Target, a transcriptional regulator from an unclassified Streptomyces: MPEHRPGRALATDEPGRIPALVSSCRLRLARLLAEMIPGARTLYVTLRGPAGAWPNPHGTAHDAAGRRIPLSRLQARTAARWTLRAFPEADWDQDHTFELRTGLLLRTPAPQAIASGGR

Starting binder, a nanobody (VHH): QVQLQESGGGLVQAGGSLRLSCAKSGRTSGILAMGWFRQAPGKEREFVAAIYWKSGTANYADSVKGRFTILRDKGMNTAYLQMNSLEPEDTAVYYCAALGLPPDTGDLADFWGQGTQVTVSS

Computed backbone of the complex, before any changes:
């Protein structure tokens, strides 16, 4: 069974309120990400990564205590790209947080004024 | 595959204006952003402007802020770059770019146009 089925998402649902079948696929992705990033509880996903002014998908992982888990550039890009693919209905000019225990995606305002503290 | 077609380039005197267009065709699950890069003779390709497709939020290189405006028409699958107060330093080949999700692979990818020449005479 594919990890995500973009054509099955309901256009009228809030990002965090998805039909049960789609929610199961997104929960499986969350488990995969948690295996790839041991200790991760959340993945913050942005198109405004550090590499330039052109949109650049980037993920930042945090543990249960809210501490940042270091990722390689490849991990950060890959985790972000998988999440973007899994939630095509989300408004990705806004940042989001993917909760890895629930498979839910929540909008997260970007703290651009505190760029060095974007943990 | 996504294809991008630029138009609107040409020769213009300093202080003049041009509008570039970039029409997107081909299959994709979605476009996340479109934008423009440029490459002057002997220089590296540089970012000019981007527009986030859903919101219409725009981002600009410092060198063009206040003079260039990026716009999009979602119905026509087209981005536009309005270039005002052109200077000789704006002379370059302008490349349209798109960030999107191809329907077959699902992986995020950058797509590029062929480029259109803009020449600003003094």
């Amino acid at each position: 069974m594919p990890e995500h089925r973009p054509g099955r998402a309901l256009a009228t649902d809030e990002p965090g309120r998805i039909p049960a079948l789609v929610s199961s696929c997104r929960l499986r992705l969350a488990r995969l990400l948690a295996e790839m990033i041991p200790g991760a509880r959340t993945l913050y996903v942005t198109l405004r990564g550090p590499a330039g002014a052109w949109p650049n998908p980037h993920g930042t992982a945090h543990d249960a205590a809210g501490r940042r888990i270091p990722l390689s550039r490849l991990q950060a890009r890959t985790a972000a790209r998988w999440t973007l693919r899994a939630f095509p209905e989300a408004d990705w000019d806004q940042d989001h947080t993917f909760e890895l225990r629930t498979g839910l995606l929540l909008r997260t305002p970007a703290p651009q004024a505190i760029a060095s503290g974007g943990r | 595959q996504v294809q991008l077609q630029e138009s609107g380039g040409g020769l213009v005197q300093a202080g003049g204006s041009l509008r570039l267009s970039c029409a997107k065709s081909g299959r994709t699950s979605g476009i996340l952003a479109m934008g423009w890069f440029r490459q002057a003779p002997g220089k590296e390709r540089e970012f000019v402007a981007a527009i986030y497709w859903k919101s219409g939020t725009a981002n600009y290189a410092d060198s063009v802020k206040g003079r260039f405006t990026i716009l999009r028409d979602k119905g026509m699958n087209t981005a536009y770059l309005q270039m005002n107060s052109l200077e000789p330093e704006d002379t370059a080949v302008y490349y349209c770019a798109a960030l999107g999700l191809p329907p077959d692979t699902g992986d995020l990818a950058d797509f590029w146009g062929q480029g259109t020449q803009v020449t600003v005479s003094s």

The target site combines loop residues, including Leu47, Arg48, Ala53, Trp54, Pro55, Pro88, Asp91, Trp92 and Asp93, with helical Arg81, Trp82, Leu84 and Arg85. At the start, binder Phe37, Phe47, Ala50 and Ala97 surround target Trp54, while the binder's CDR2 loop reaches target Asp93 and CDR3 meets the helix.

The structures here are modeled, so read every effect on binding as a prediction, not a measurement. Residues are numbered sequentially along each chain, not by an antibody scheme. Each design is built from and compared with the reference, the best design so far.

## Design 1

What happens with Ala33 to Ser in CDR1 and Tyr52 to Gln in CDR2?

Result: The pair is predicted to impair binding severely. Ala33 only grazes target Trp54 and Pro55, but Tyr52 rests against target Leu47, Arg48, Pro55 and Asp93. The variant cannot be placed reliably. Losing the aromatic ring is a plausible cause, though neither substitution is isolated.

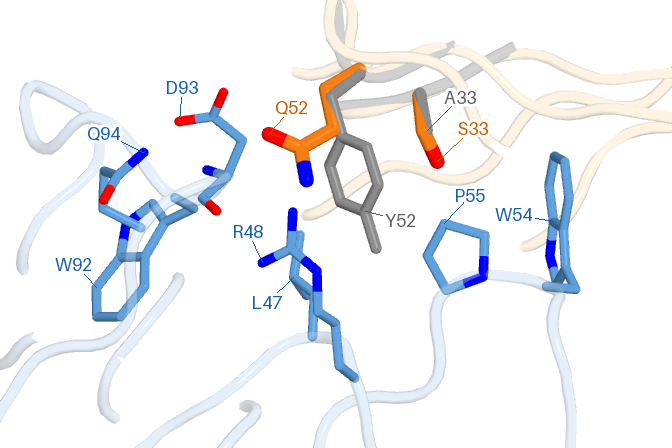
Tyr52 to Gln and Ala33 to Ser, overlaid on the reference pose near target Leu47, Trp54, Pro55 and Asp93, with old side chains gray, new ones orange and target residues blue. The close-ups each come from a single predicted structure, whose polar contacts are dashed; the text follows the consensus of the predictions, so the two can differ.

## Design 2

How does Thr57 to Trp in CDR2 fare alongside Leu101 to Phe and Asp110 to Tyr in CDR3?

Result: This combination is predicted to impair binding. Trp57, like threonine, only skims target Arg48. Phe101 gains packing against target Leu84 and Arg85, and Tyr110 replaces a hydrogen bond to target Trp54 with packing. Binder Tyr52 loses target Arg48, so the added bulk may disturb the existing fit.

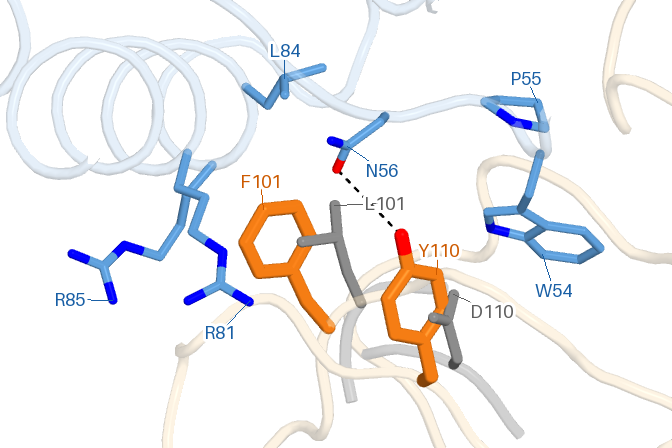
Asp110 to Tyr and Leu101 to Phe, with target Trp54, Leu84 and Arg85.

## Design 3

What does Leu108 to Val in CDR3 do?

Result: Predicted binding stays about the same. Leucine contacts target Pro57 and Arg81, whereas valine meets target Trp54 through packing and a backbone hydrogen bond. Binder Pro102 and Pro103 gain helix contacts, but Asp107 loses its salt bridge to target Arg85 and Asp110 its hydrogen bond to target Trp54. Gains and losses appear to cancel.

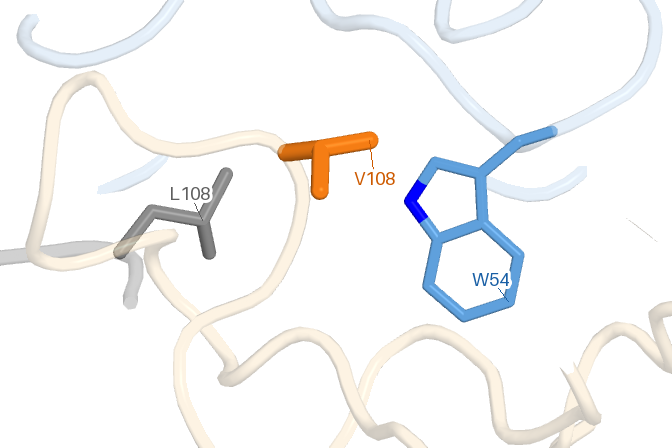
Leu108 to Val beside target Trp54, with the old binder overlaid on the new pose.

## Design 4

What follows from Asp110 to Val in CDR3?

Result: The substitution is predicted to improve binding, and this design becomes the reference. Aspartate hydrogen-bonds to target Trp54, while valine lies against it. A compact hydrophobic group probably suits this ring better than a charge, which is costly to shield from water.

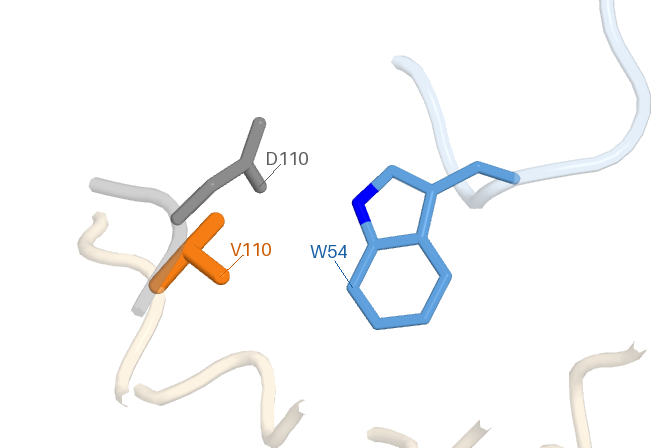
Asp110 to Val beside target Trp54.

## Design 5

What if Tyr52 to Arg and Ser55 to Ala in CDR2 join Ala97 to Leu in CDR3?

Result: Together they are predicted to impair binding greatly. In the reference, Tyr52 hydrogen-bonds to the target Leu47 backbone, Ser55 bonds to target Asp93, and Ala97 sits against target Trp54. No dependable pose emerges for the variant. The missing ring, missing hydroxyl and added bulk could each contribute.

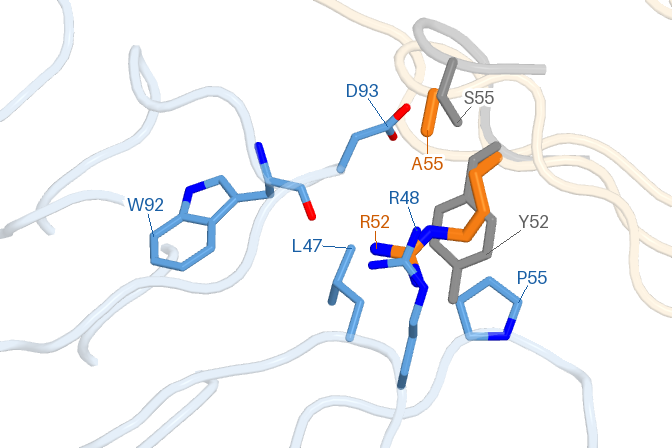
Tyr52 to Arg and Ser55 to Ala, overlaid on the reference pose near target Leu47, Arg48 and Asp93.

## Design 6

How do Tyr52 to Trp in CDR2 and Asp107 to Phe in CDR3 affect binding?

Result: They are predicted to improve it, and both enter the reference. Trp52 trades tyrosine's hydrogen bond to target Leu47 for packing and keeps target Arg48, Pro55 and Asp93. Asp107 has no lasting contact in Design 4, whereas Phe107 leans on target Arg85. Aromatic faces pair well with arginine and proline, which may outweigh contacts lost by binder Leu32, Asn59 and Leu108. Neither substitution can be credited alone.

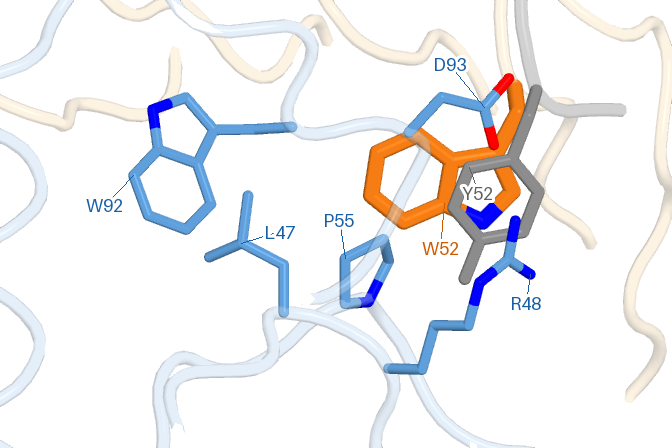
Tyr52 to Trp among target Leu47, Arg48, Pro55 and Asp93.

## Design 7

What comes of Leu32 to Pro, Ser55 to Asn and Phe107 to Tyr, one in each CDR?

Result: Predicted binding is sharply impaired. Beforehand, Leu32 brushes target Leu47 and Trp92, Ser55 makes a backbone hydrogen bond to target Asp93, and Phe107 meets target Arg85. Afterward the binder's position is uncertain. Proline might distort CDR1, but the contacts single out no cause.

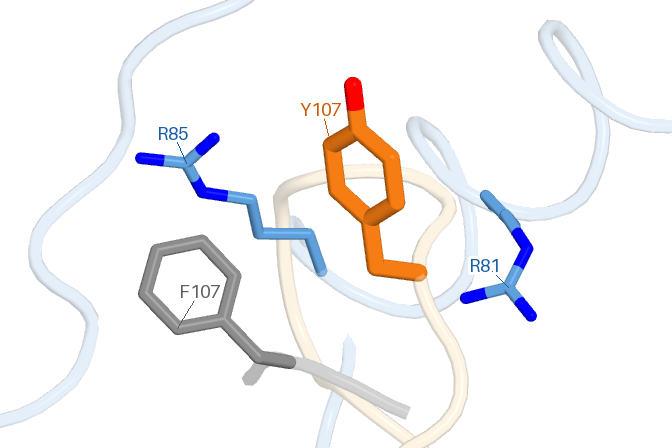
Phe107 to Tyr, overlaid on the reference pose near target Arg81 and Arg85.

## Design 8

What is the effect of Arg27 to Lys in CDR1 with Leu101 to Trp in CDR3?

Result: This design is predicted to impair binding strongly. Neither residue at binder position 27 holds a target contact. Leu101 nestles against target Leu84, Pro88 and Trp92, but Trp101 merely grazes Leu84. Binder Lys54, Ser55 and Leu108 also lose interactions, suggesting that the larger ring fits poorly in this version of the loop.

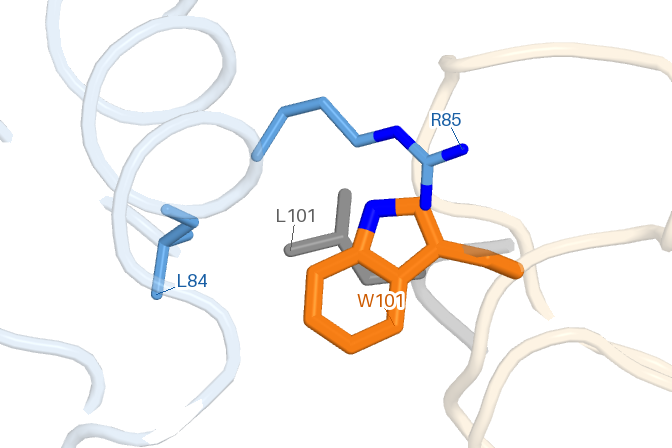
Leu101 to Trp near target Leu84 and Arg85, with the old binder overlaid on the new pose.

## Design 9

How does Ala97 to Trp, at the base of CDR3, fare?

Result: On its own, it is predicted to impair binding severely. Alanine's methyl group sits against target Trp54, and with tryptophan there is no trustworthy pose. The new ring probably fills space that the target's ring needs, a reading consistent with Leu97 in Design 5.

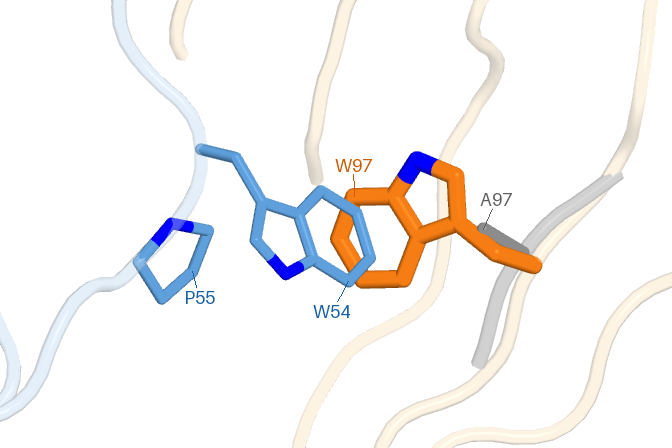
Ala97 to Trp, overlaid on the reference pose near target Trp54 and Pro55.

## Design 10

What about Ala50 to Phe in CDR2 with Ala97 to Ser in CDR3?

Result: Little change in binding is predicted, and the reference stays. Both positions keep their contact with target Trp54. Phe50 adds target Pro55, while binder Ser55 loses its backbone hydrogen bond to target Asp93. Serine seems small enough for position 97.

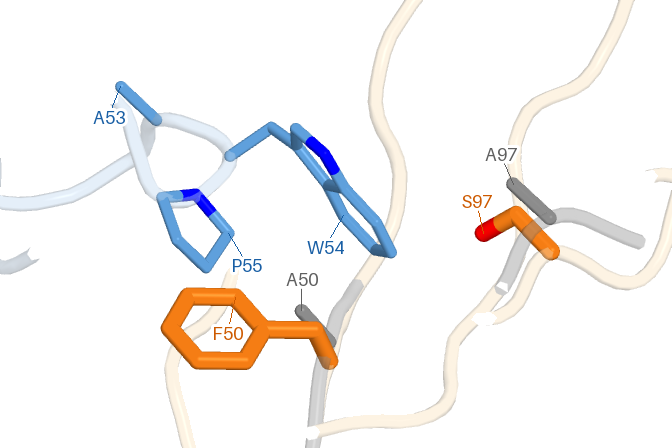
Ala50 to Phe and Ala97 to Ser, with target Ala53, Trp54 and Pro55.

## Design 11

What happens when Lys54 to Asn in CDR2 accompanies Thr105 to Ser and Gly106 to Pro in CDR3?

Result: The set is predicted to impair binding greatly. Neutral Asn54 cannot keep lysine's salt bridge to target Asp91. Ser105 gains a backbone hydrogen bond to target Arg85, which Pro106 only skims. Binder Leu108 loses its bond to target Arg81, and Val110 its packing against target Trp54. Lost charge, a stiffer loop or both may be responsible.

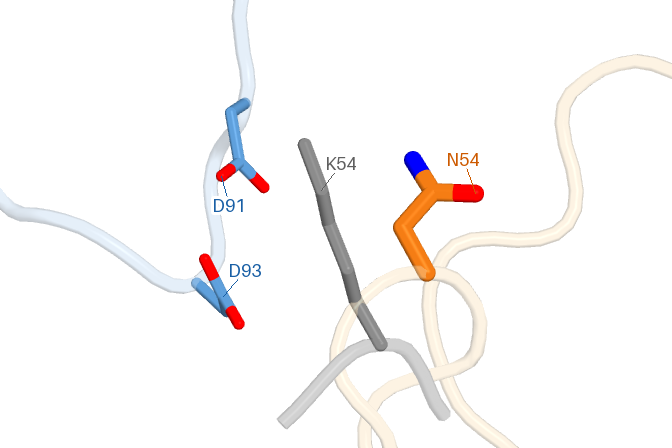
Lys54 to Asn near target Asp91 and Asp93.

## Design 12

What do Thr57 to Ile in CDR2 and Leu101 to Trp in CDR3 do together?

Result: A large impairment of binding is predicted. Binder position 57 stays in faint contact with target Arg48. Trp101 lies against target Leu84 and Arg85 but lacks leucine's packing with target Pro88 and Trp92. Leaving that hydrophobic patch may explain the loss, although Ile57 could contribute.

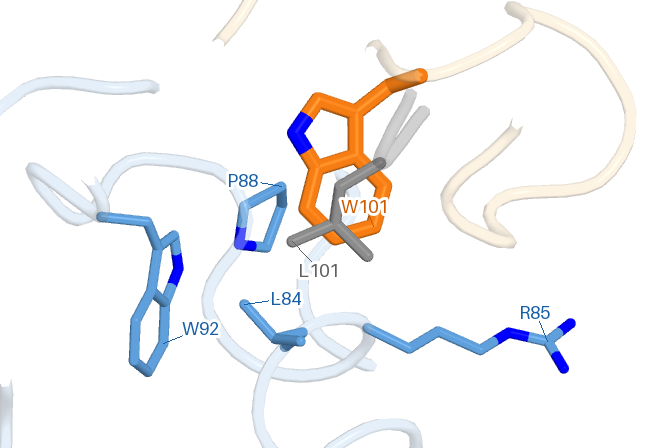
Leu101 to Trp, with target Leu84, Arg85, Pro88 and Trp92.

## Design 13

How does Arg27 to Lys in CDR1 fare with Leu101 to Trp and Pro102 to Asp in CDR3?

Result: The combination is predicted to improve binding and becomes the reference. Trp101 keeps leucine's contacts with target Pro88 and Trp92 and hydrogen-bonds to the target Leu84 backbone. Binder Thr105 gains a backbone hydrogen bond to target Arg85, and Phe107 adds target Arg81 and Trp82, though binder Lys54, Ser55 and Leu108 shed some contacts.

Only Pro102 to Asp separates this design from Design 8, so it accounts for the reversal. Yet proline just brushes target Pro88, and aspartate has no stable partner on the target. Removing proline's constraint may let the loop seat the tryptophan.

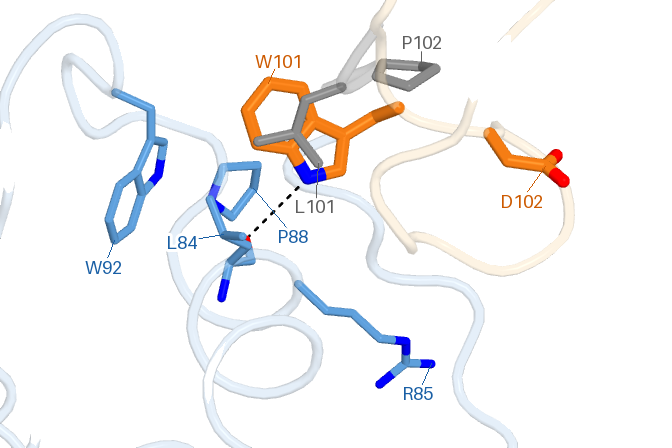
Leu101 to Trp and Pro102 to Asp, with target Leu84, Arg85, Pro88 and Trp92.

## Design 14

What does Met34 to Ile in CDR1 do?

Result: Binding is predicted to be essentially unchanged, so methionine stays. Both hydrophobic side chains make only glancing contact with target Trp54, probably too little for the exchange to matter.

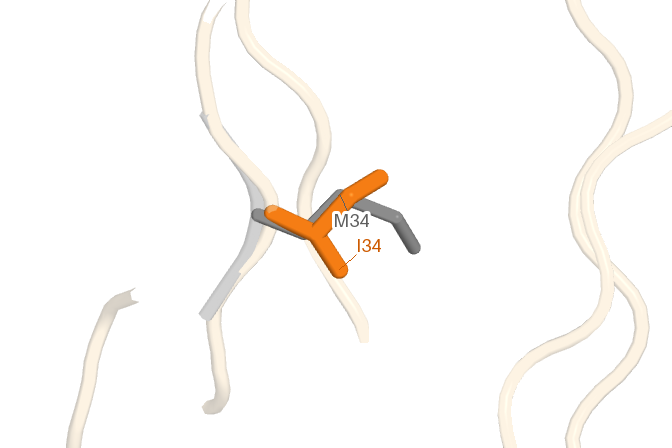
Met34 to Ile, with no target residue near enough to draw.

## Design 15

What follows from Asp102 to Ser, Thr105 to Arg and Phe107 to Ile, all in CDR3?

Result: These substitutions are predicted to impair binding strongly. Ser102, like aspartate, forms no persistent contact, and Arg105 keeps the backbone hydrogen bond to target Arg85. Ile107 loses phenylalanine's contacts with target Arg81, Trp82 and Arg85. Binder Trp101 leaves target Pro88 and Trp92 and exchanges its hydrogen bond to target Leu84 for packing. Both the lost ring and a shifted loop could matter.

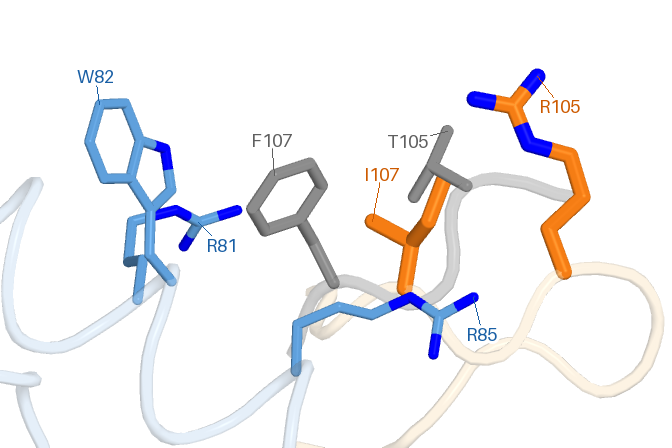
Phe107 to Ile and Thr105 to Arg, with target Arg81, Trp82 and Arg85.

## What this target favors

Design 13 is the best overall and is predicted to bind far better than the start. It carries Arg27 to Lys, Tyr52 to Trp, Leu101 to Trp, Pro102 to Asp, Asp107 to Phe and Asp110 to Val.

Its sequence: QVQLQESGGGLVQAGGSLRLSCAKSGKTSGILAMGWFRQAPGKEREFVAAIWWKSGTANYADSVKGRFTILRDKGMNTAYLQMNSLEPEDTAVYYCAALGWDPDTGFLAVFWGQGTQVTVSS

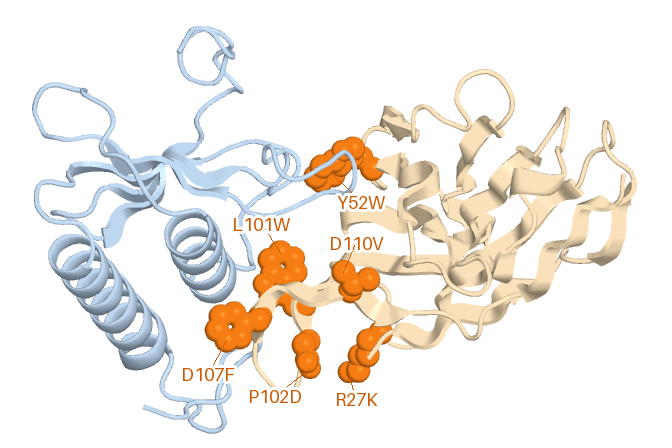
The final complex, with the target pale blue, the binder pale orange and side chains that differ from the start as orange spheres.

The predictions favor a hydrophobic pocket for target Trp54, built from binder Phe37, Phe47, Ala50, Ala97, Leu99 and Val110. Position 97 does best when small, and 110 when compact and nonpolar. In CDR2, they favor an aromatic residue at 52 across target Leu47, Arg48, Pro55 and Asp93, with binder Lys54 facing target Asp91.

Along the helix, the favored binder has Phe107 against target Arg81, Trp82 and Arg85, and Trp101 reaching target Leu84, Pro88 and Trp92, supported by binder Asp102. The predictions argue against bulk at binder position 97 and against Trp101 next to Pro102. They also caution against removing the rings at 52 and 107 or the charge at 54, though that evidence comes from combined substitutions.